Target, a BrnT family toxin: MMNWAQIAGFDWNEGNSRKNSEKHSVGQSEAEAIFFNEPLLVLEDSKHSQTEARLHALGETDDARLLHITFTLRHNDTLIRVISARDMHRKERAVYEQVKKDS

Starting antibody Fv, numbered sequentially along each chain: VH: QVQLVQSGAEVKKPGSSVKVSCKASGGNFDAYDYSWVRQAPGQGLEYLGEVIPVFDIINYNKKFKGRVTITADKSTSTAYMELSSLRSEDTAVYYCARTPLEIINVNYHEEYWGQGTMVTVSS VL: DVVMTQSPLSLPVTLGQPASISCRSSQSTLRFPFFTFLNWFQQRPGQSPRRLIYKVSKRDSGVPDRFSGSGSGTDFTLKISRVEAEDVGVYYCMQKFRGTYTFGQGTKLEIK

Folding the sequences together gives this model.
């Protein structure tokens, strides 16, 4: 269950929905699922924008698919906007599995 | 057991560079955030930057205007910080710190600090 | 740019008495809990810094329960319910915002 204090949902439109479905075979519900499952690893990346947060998530879908998601926050940080959703690379899986084992 | 062991003290001349190493033991090197903080004599703590190896993320304090270079080497489990164009005001103890990556809905993590590396910049 | 302002900068305290340190940020901490917006650190004389409190109010491993953190928005407080001799040192608040860490000036706690 998502328990981020201000998050009320997701920001989808044609731009981000079609891209992830076509390029990485990740549906909207799969991408959303990792934000409700544990553990969820989230990191901020400040390299590209001073006005818009860019974040990386590692998480697991309901069917145990391991995803890396790049996202930002929209609408006064109340909506998650998925930018990219893909399977974890090997290094990311190793880190995520360690987090699962340690948590 | 976790240890962060930093390279030894250095005396440098103005205009030169220094590279401080921070060797980490314990755990998967890629699963952590490695940050660099300095402290001039009698002064407070000042952030220099960080590396997050799993995502190849490197963040810098803009105050240093590209004088800081932070890298990580997984094969030796070592993080590095190099400061170039040294000035006398760069005289400080330089610390590395290792922090677990942020975990949503999990309440446990520990932070470790290296012993510090004294860098003295003098003519 | 974030500015962190601590008060007081010098804090003489009698052993066994409470102590309180304030920290004010020029930038609100909004995305809680996953941004680690506000931490407290202790630096004893001659030692490396040690994190005491993360995410405003959570004690790090091995930190005595006489230490507590509180606050929200821009105003945060570290409290020590009963000061012990080992608590001598300098205390720093720190905020992470947009991938950058900013420390307060430090508060030197001394036994009078």

All structures and binding effects are predicted rather than measured, and may be mistaken.

## Trial 1: VH Ala31Leu/VL Phe34Met

VH Ala31 rests on target Val95, and VL Phe34 on target Val42 and Leu55. With both mutated, predicted affinity is about the same, and the starting design remains the reference. Leu31 also reaches target Gln98, while Met34 has no steady contact, so a gain and a loss may cancel.

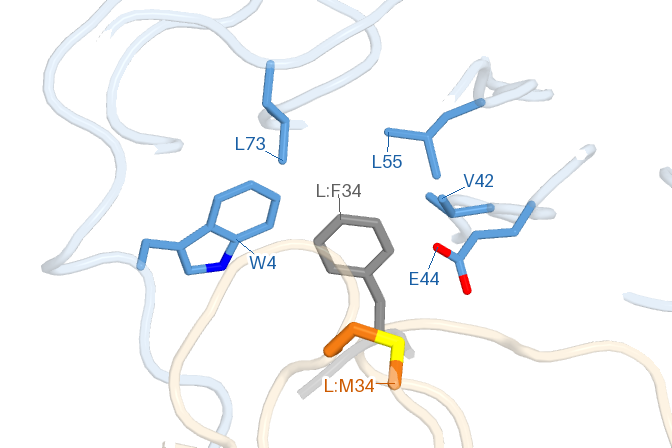
VL Phe34Met (old side chain gray, new orange) with target Trp4, Val42, Leu55 and Leu73 (blue). Throughout, dashed lines are the polar contacts of just the one model drawn; a bond that most other predictions lack is treated as absent in the text.

## Trial 2: VH Asn105His/VL Arg98Tyr

VH Asn105 lies against target Glu38, and VL Arg98 hydrogen-bonds to target Ser46 and Gln50. The pair is computed to be neutral and is not kept. His105 still meets Glu38, and the Tyr98 backbone bonds to target Glu44 instead, perhaps an even exchange of polar contacts.

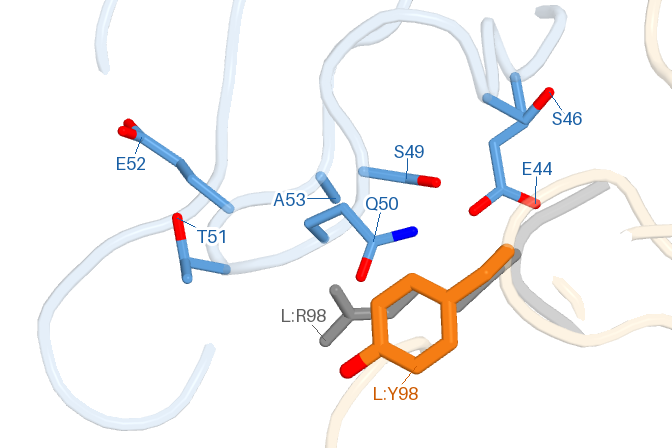
VL Arg98Tyr with target Glu44, Ser46, Ser49 and Gln50.

## Trial 3: VH Ala31Ile

VH Ala31, the small CDR-H1 side chain on target Val95, now changes alone. Predicted affinity holds level, and the reference stands. Ile31 adds target Gln98, but several CDR-H2 contacts lapse and VH Lys74 nears the like-charged target Lys91, which may offset the extra packing.

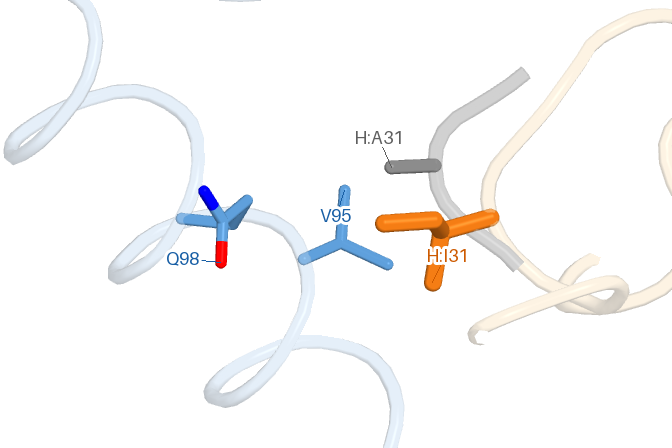
VH Ala31Ile with target Val95 and Gln98.

## Trial 4: VH Asn105Gly/VL Pro33Ser

VH Asn105 in CDR-H3 contacts target Glu38, and VL Pro33 in CDR-L1 contacts target Trp4. Predicted affinity is higher, and this design becomes the reference. Gly105 only grazes Glu38, Ser33 has no steady partner, and VH Ile104 loses target Val42. The contacts do not explain the gain. Added backbone freedom may help the loops settle, but neither mutation can be credited alone.

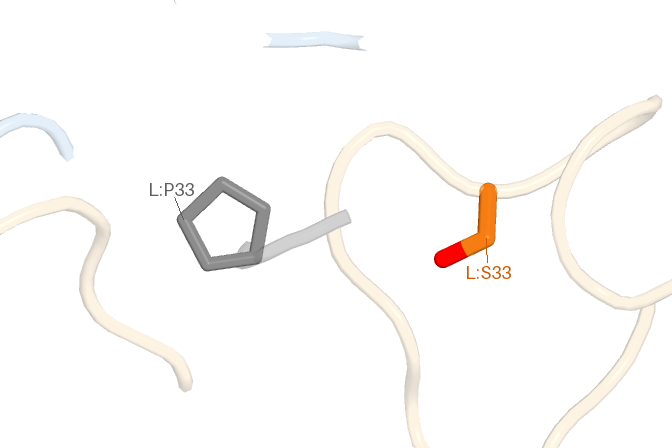
VL Pro33Ser, with the old binder laid onto the new pose and no target residue near enough to draw.

## Trial 5: VH Asp30Glu/Tyr108Lys

VH Asp30 sits against target Lys91, while VH Tyr108 just brushes target Asp102. The mutations leave predicted affinity essentially unchanged and are dropped. Glu30 forms a salt bridge with Lys91, and Lys108 finds no lasting contact. VH Pro53 and Val54 both release Lys91, possibly cancelling the value of the bridge.

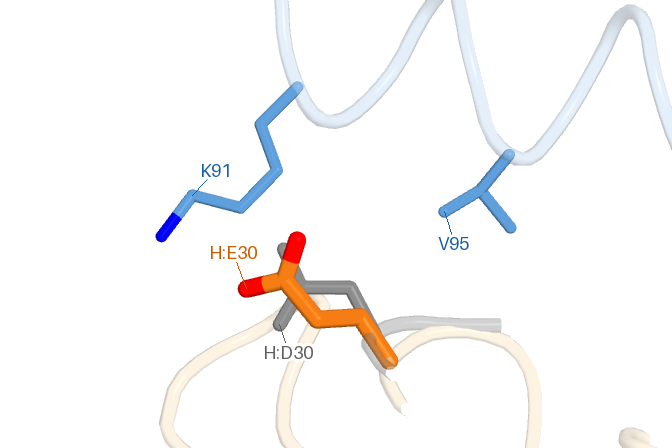
VH Asp30Glu with target Lys91 and Val95.

## Trial 6: VH Ile104Met

In CDR-H3, VH Ile104 touches target Trp4 and Leu40 and shares a backbone hydrogen bond with Leu40. The mutation is computed to be neutral, so isoleucine stays. Met104 keeps both Leu40 interactions and trades Trp4 for target Met2, suggesting that a flexible hydrophobic chain of similar size can substitute.

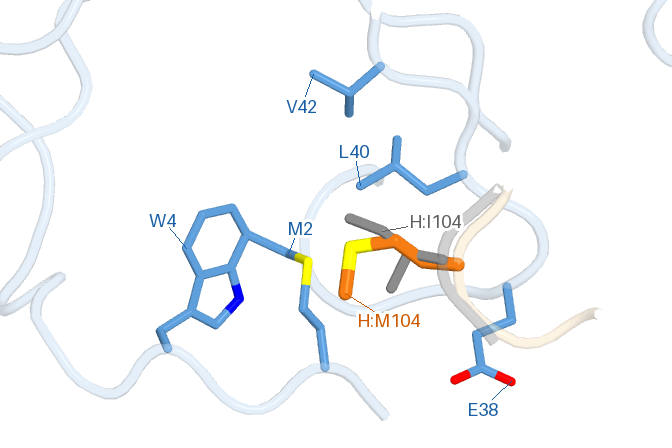
VH Ile104Met with target Met2, Trp4, Leu40 and Val42.

## Trial 7: VL Arg31Leu

VL Arg31, salt-bridged to target Asp77 at the start, only skims Asp77 and target Gln6 in the reference. Predicted affinity hardly moves, and the mutation is not retained. Leu31 settles against target Leu73 and Asp77, so neither the charge nor the new packing appears to matter much.

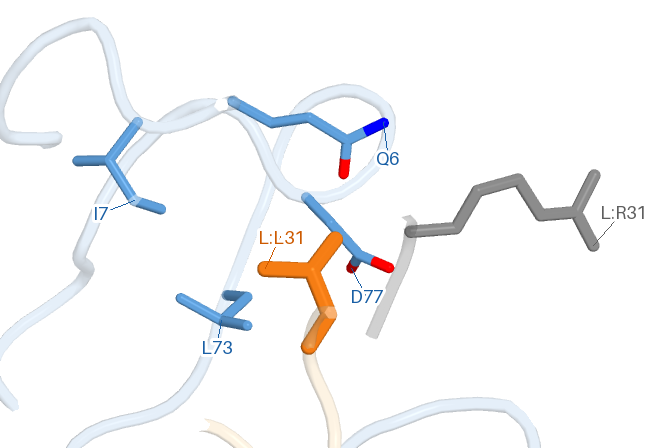
VL Arg31Leu with target Gln6, Leu73 and Asp77, the old binder laid onto the new pose.

## Trial 8: VH Pro53Val/Ile57Phe

In CDR-H2, the VH Pro53 backbone hydrogen-bonds to target Lys91, and VH Ile57 leans on target Asp45 and His56. The pair is computed to be unfavorable and is rejected. Phe57 meets target Leu43 and His56, but Val53 loses the hydrogen bond. VH Asp30 and Val54 also leave Lys91, and VH Ala31 leaves target Val95. A disturbed fit along this target helix is the likely cost, though either mutation could cause it.

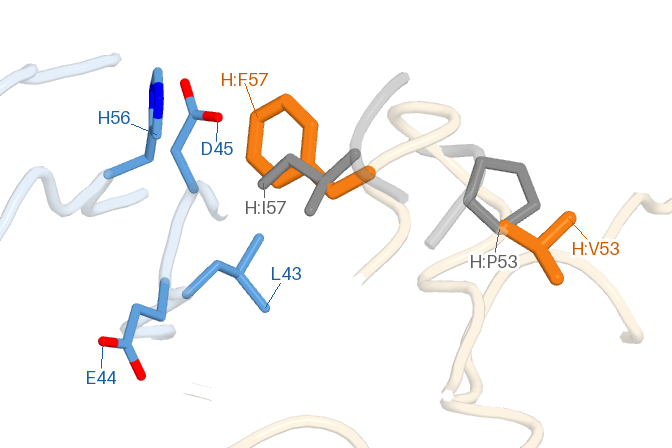
VH Pro53Val/Ile57Phe with target Leu43, Glu44, Asp45 and His56.

## Trial 9: VH Asn28Leu

VH Asn28 in CDR-H1 makes only glancing contact with target Ala94, Val95 and Gln98. The mutation is computed to be favorable and joins the reference. Leu28 packs against all three, although VH Asn59 and Leu101 each lose a contact. Leucine probably covers this largely nonpolar helix face better than a polar amide does.

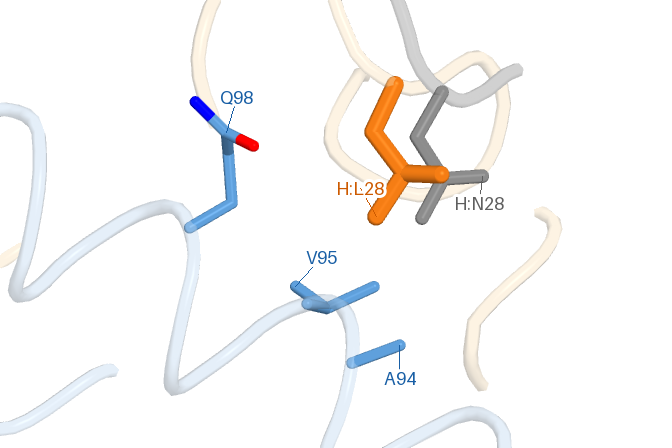
VH Asn28Leu with target Ala94, Val95 and Gln98.

## Trial 10: VH Glu102Gln

VH Glu102 in CDR-H3 pairs backbone to backbone with Val42 on a target strand. Predicted affinity is lower with glutamine, so glutamate stays. The hydrogen bond survives, CDR-H2 gains contacts, and VL Phe34 loses target Leu73. These shifts give no clear explanation; the negative charge may contribute at longer range.

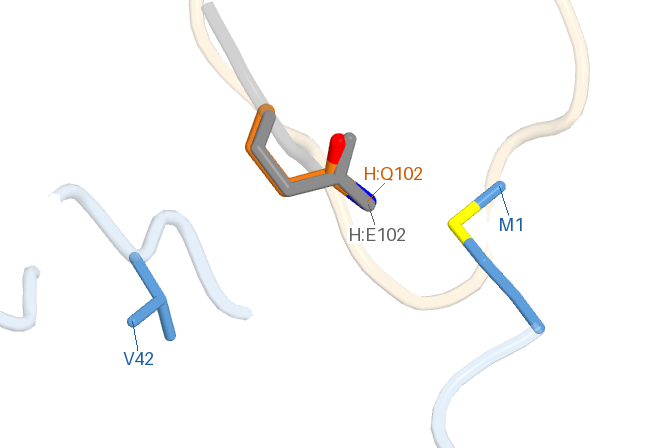
VH Glu102Gln with target Met1 and Val42.

## Trial 11: VL Phe32Ile

In CDR-L1, VL Phe32 lies on target Ala53, Leu73 and Asp77. The mutant has much the same predicted affinity, and the reference is unchanged. Ile32 holds none of these contacts steadily, which suggests that this patch contributes little.

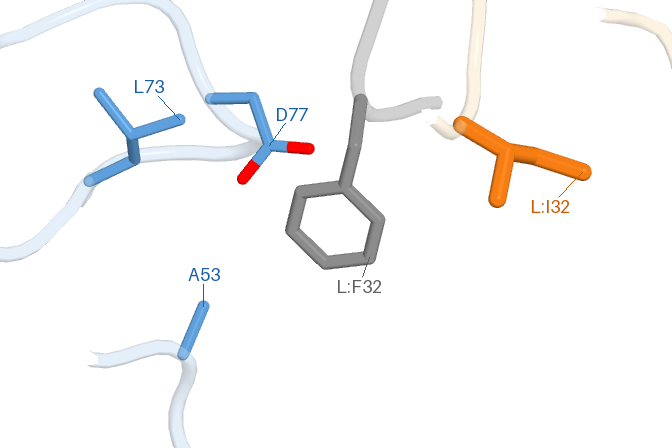
VL Phe32Ile with target Ala53, Leu73 and Asp77.

## Trial 12: VH Ile104Trp

VH Ile104 sits against target Trp4 and Leu40, with its backbone bonded to the latter. Tryptophan is computed to be unfavorable and is discarded. It keeps Leu40 and reaches target Met2 and Val42 but loses Trp4, while VH Phe55 leaves target Leu41. Since methionine is tolerated, the large, rigid ring may be what fits poorly.

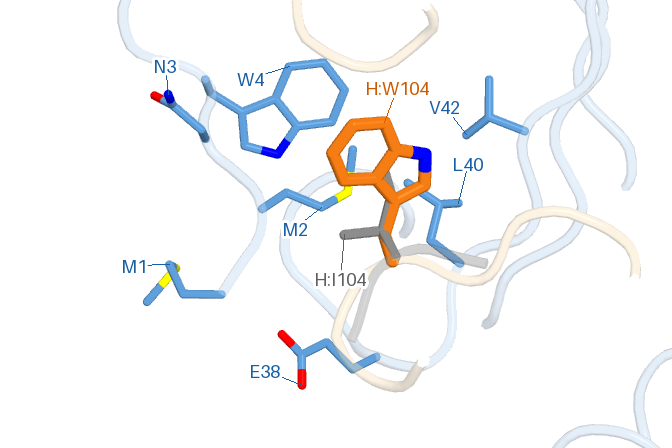
VH Ile104Trp with target Met2, Trp4, Leu40 and Val42.

## Trial 13: VL Arg98Thr

In the reference, VL Arg98 of CDR-L3 hydrogen-bonds to the backbone of target Ser49 and Gln50. Predicted affinity is similar with threonine, which is not adopted. Thr98 merely brushes target Glu44 and Ser46. As in trial 2, the bonds from arginine to this target loop seem dispensable.

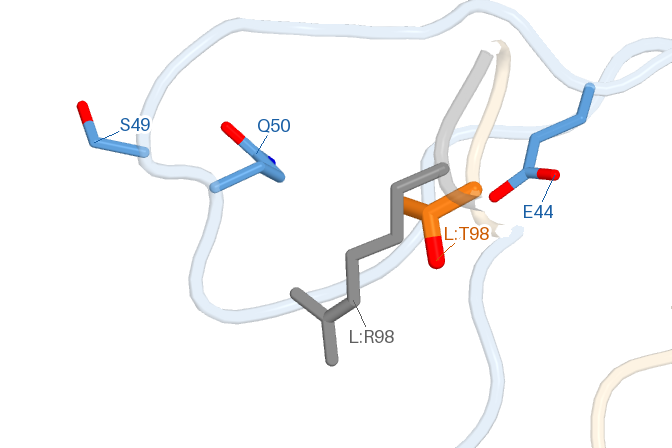
VL Arg98Thr with target Glu44, Ser49 and Gln50.

## Trial 14: VH Val54Arg

VH Val54 in CDR-H2 nestles against target Lys91, Glu92 and Val95. With arginine, predicted affinity is lower, and valine is retained. Arg54 touches Lys91 and Val95 and hydrogen-bonds to the Lys91 backbone, but VH Leu28 loses all its packing on that helix. The long, charged side chain probably disrupts the fit gained in trial 9.

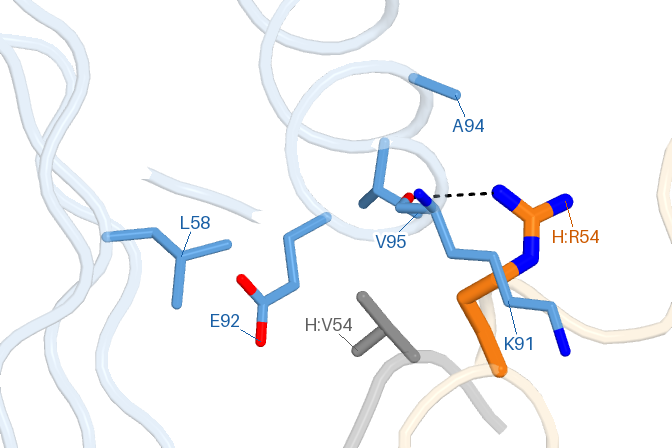
VH Val54Arg with target Lys91, Glu92, Ala94 and Val95.

## Trial 15: VH Asp30Leu/Glu102Gln

VH Asp30 contacts target Lys91, and VH Glu102 shares a backbone bond with target Val42. Together the mutations are computed to be unfavorable, and neither is kept. Leu30 still touches Lys91, but Gln102 loses the backbone bond, and VH Pro53 and Val54 come away from Lys91. Given trial 10, Glu102Gln could account for the decline, leaving the effect of Asp30Leu unresolved.

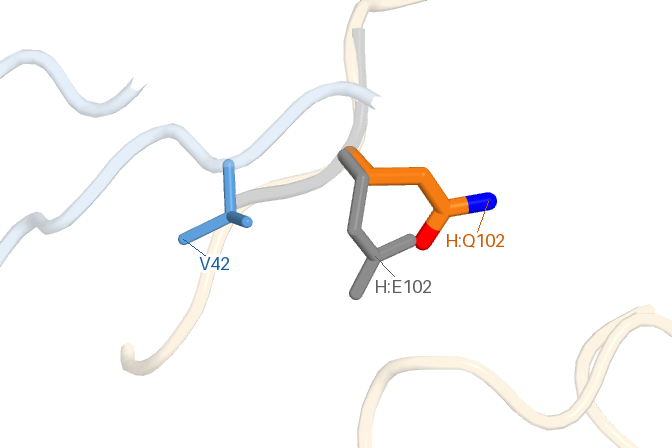
VH Glu102Gln with target Val42.

## Trial 16: VH Ile104Leu/VL Phe34Met

VH Ile104 meets target Trp4 and Leu40, while VL Phe34 now spans target Trp4, Val42, Leu55 and Leu73. Predicted affinity is lower, so the reference stands. Leu104 keeps the old contacts and adds target Met2 and Val42, whereas Met34 reaches only target Trp4 and Ile7. Losing the ring is a plausible cause, but Phe34Met is part of a neutral pair in trial 1, and neither mutation is tested alone.

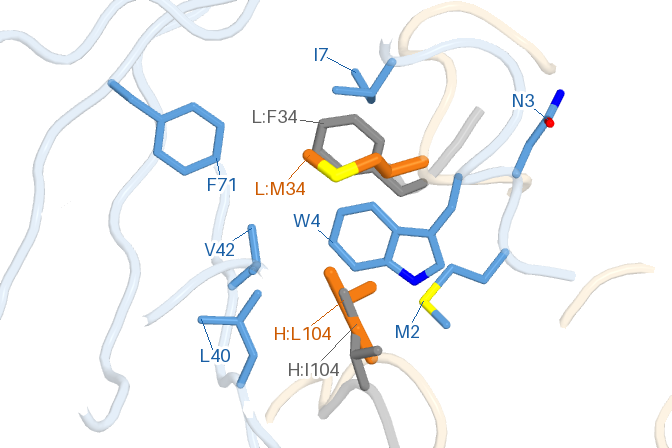
VH Ile104Leu/VL Phe34Met with target Met2, Trp4, Ile7, Leu40 and Val42.

## Trial 17: VH Phe55Leu

VH Phe55 in CDR-H2 lies across the target strands, touching Leu41, Leu43, His56, Leu58 and His68. Predicted affinity is higher with leucine, which enters the reference. Leu55 keeps Leu43 and both histidines and adds target Glu92. VH Ile57 regains His56, and VH Asn59 hydrogen-bonds to the backbone of target Glu44 and Ser46, although a few contacts elsewhere lapse. The smaller side chain may let the rest of CDR-H2 seat better.

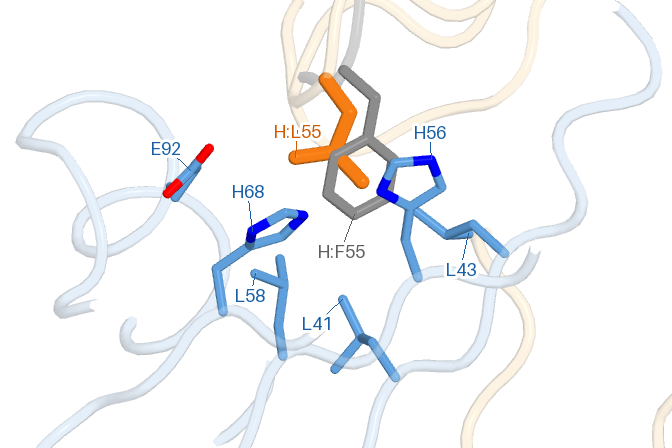
VH Phe55Leu with target Leu41, Leu43, His56, Leu58, His68 and Glu92.

## Final design and target preferences

The best design carries VH Asn28Leu/Phe55Leu/Asn105Gly and VL Pro33Ser. Its predicted affinity is far higher than that of the starting design, and its interface is modelled with confidence.

Final sequence: VH: QVQLVQSGAEVKKPGSSVKVSCKASGGLFDAYDYSWVRQAPGQGLEYLGEVIPVLDIINYNKKFKGRVTITADKSTSTAYMELSSLRSEDTAVYYCARTPLEIIGVNYHEEYWGQGTMVTVSS VL: DVVMTQSPLSLPVTLGQPASISCRSSQSTLRFSFFTFLNWFQQRPGQSPRRLIYKVSKRDSGVPDRFSGSGSGTDFTLKISRVEAEDVGVYYCMQKFRGTYTFGQGTKLEIK

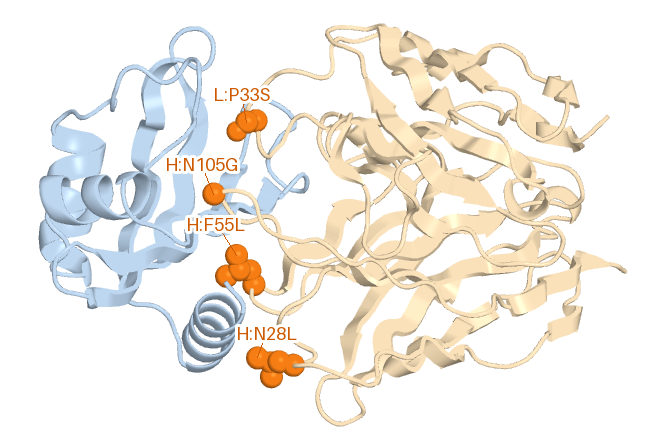
The final complex, with the target pale blue, the binder pale orange and the side chains changed from the start as orange spheres.

The predictions favor an interface carried mainly by VH. On the target helix around Val95, they favor nonpolar side chains at VH Leu28 and Val54, with the VH Pro53 backbone and the acidic VH Asp56 engaging target Lys91. Beside target Leu43, His56 and His68, they prefer leucine to phenylalanine at VH 55. CDR-H3 pairs its backbone with target Leu40 and Val42 and covers target Leu41 with VH Leu101 and Ile103. That loop fares best with glutamate at 102 and isoleucine or methionine at 104. VH Gly105 and VL Ser33 are supported only as a pair.

VL positions 31, 32 and 98 tolerate the substitutions tried, while VL Phe34 may be worth preserving. The predictions disfavor arginine at VH 54, glutamine at VH 102, tryptophan at VH 104, and the pairs VH Pro53Val/Ile57Phe and VH Ile104Leu/VL Phe34Met. Overall, they favor moderately sized hydrophobic side chains over bulkier ones that gain contacts at the expense of others.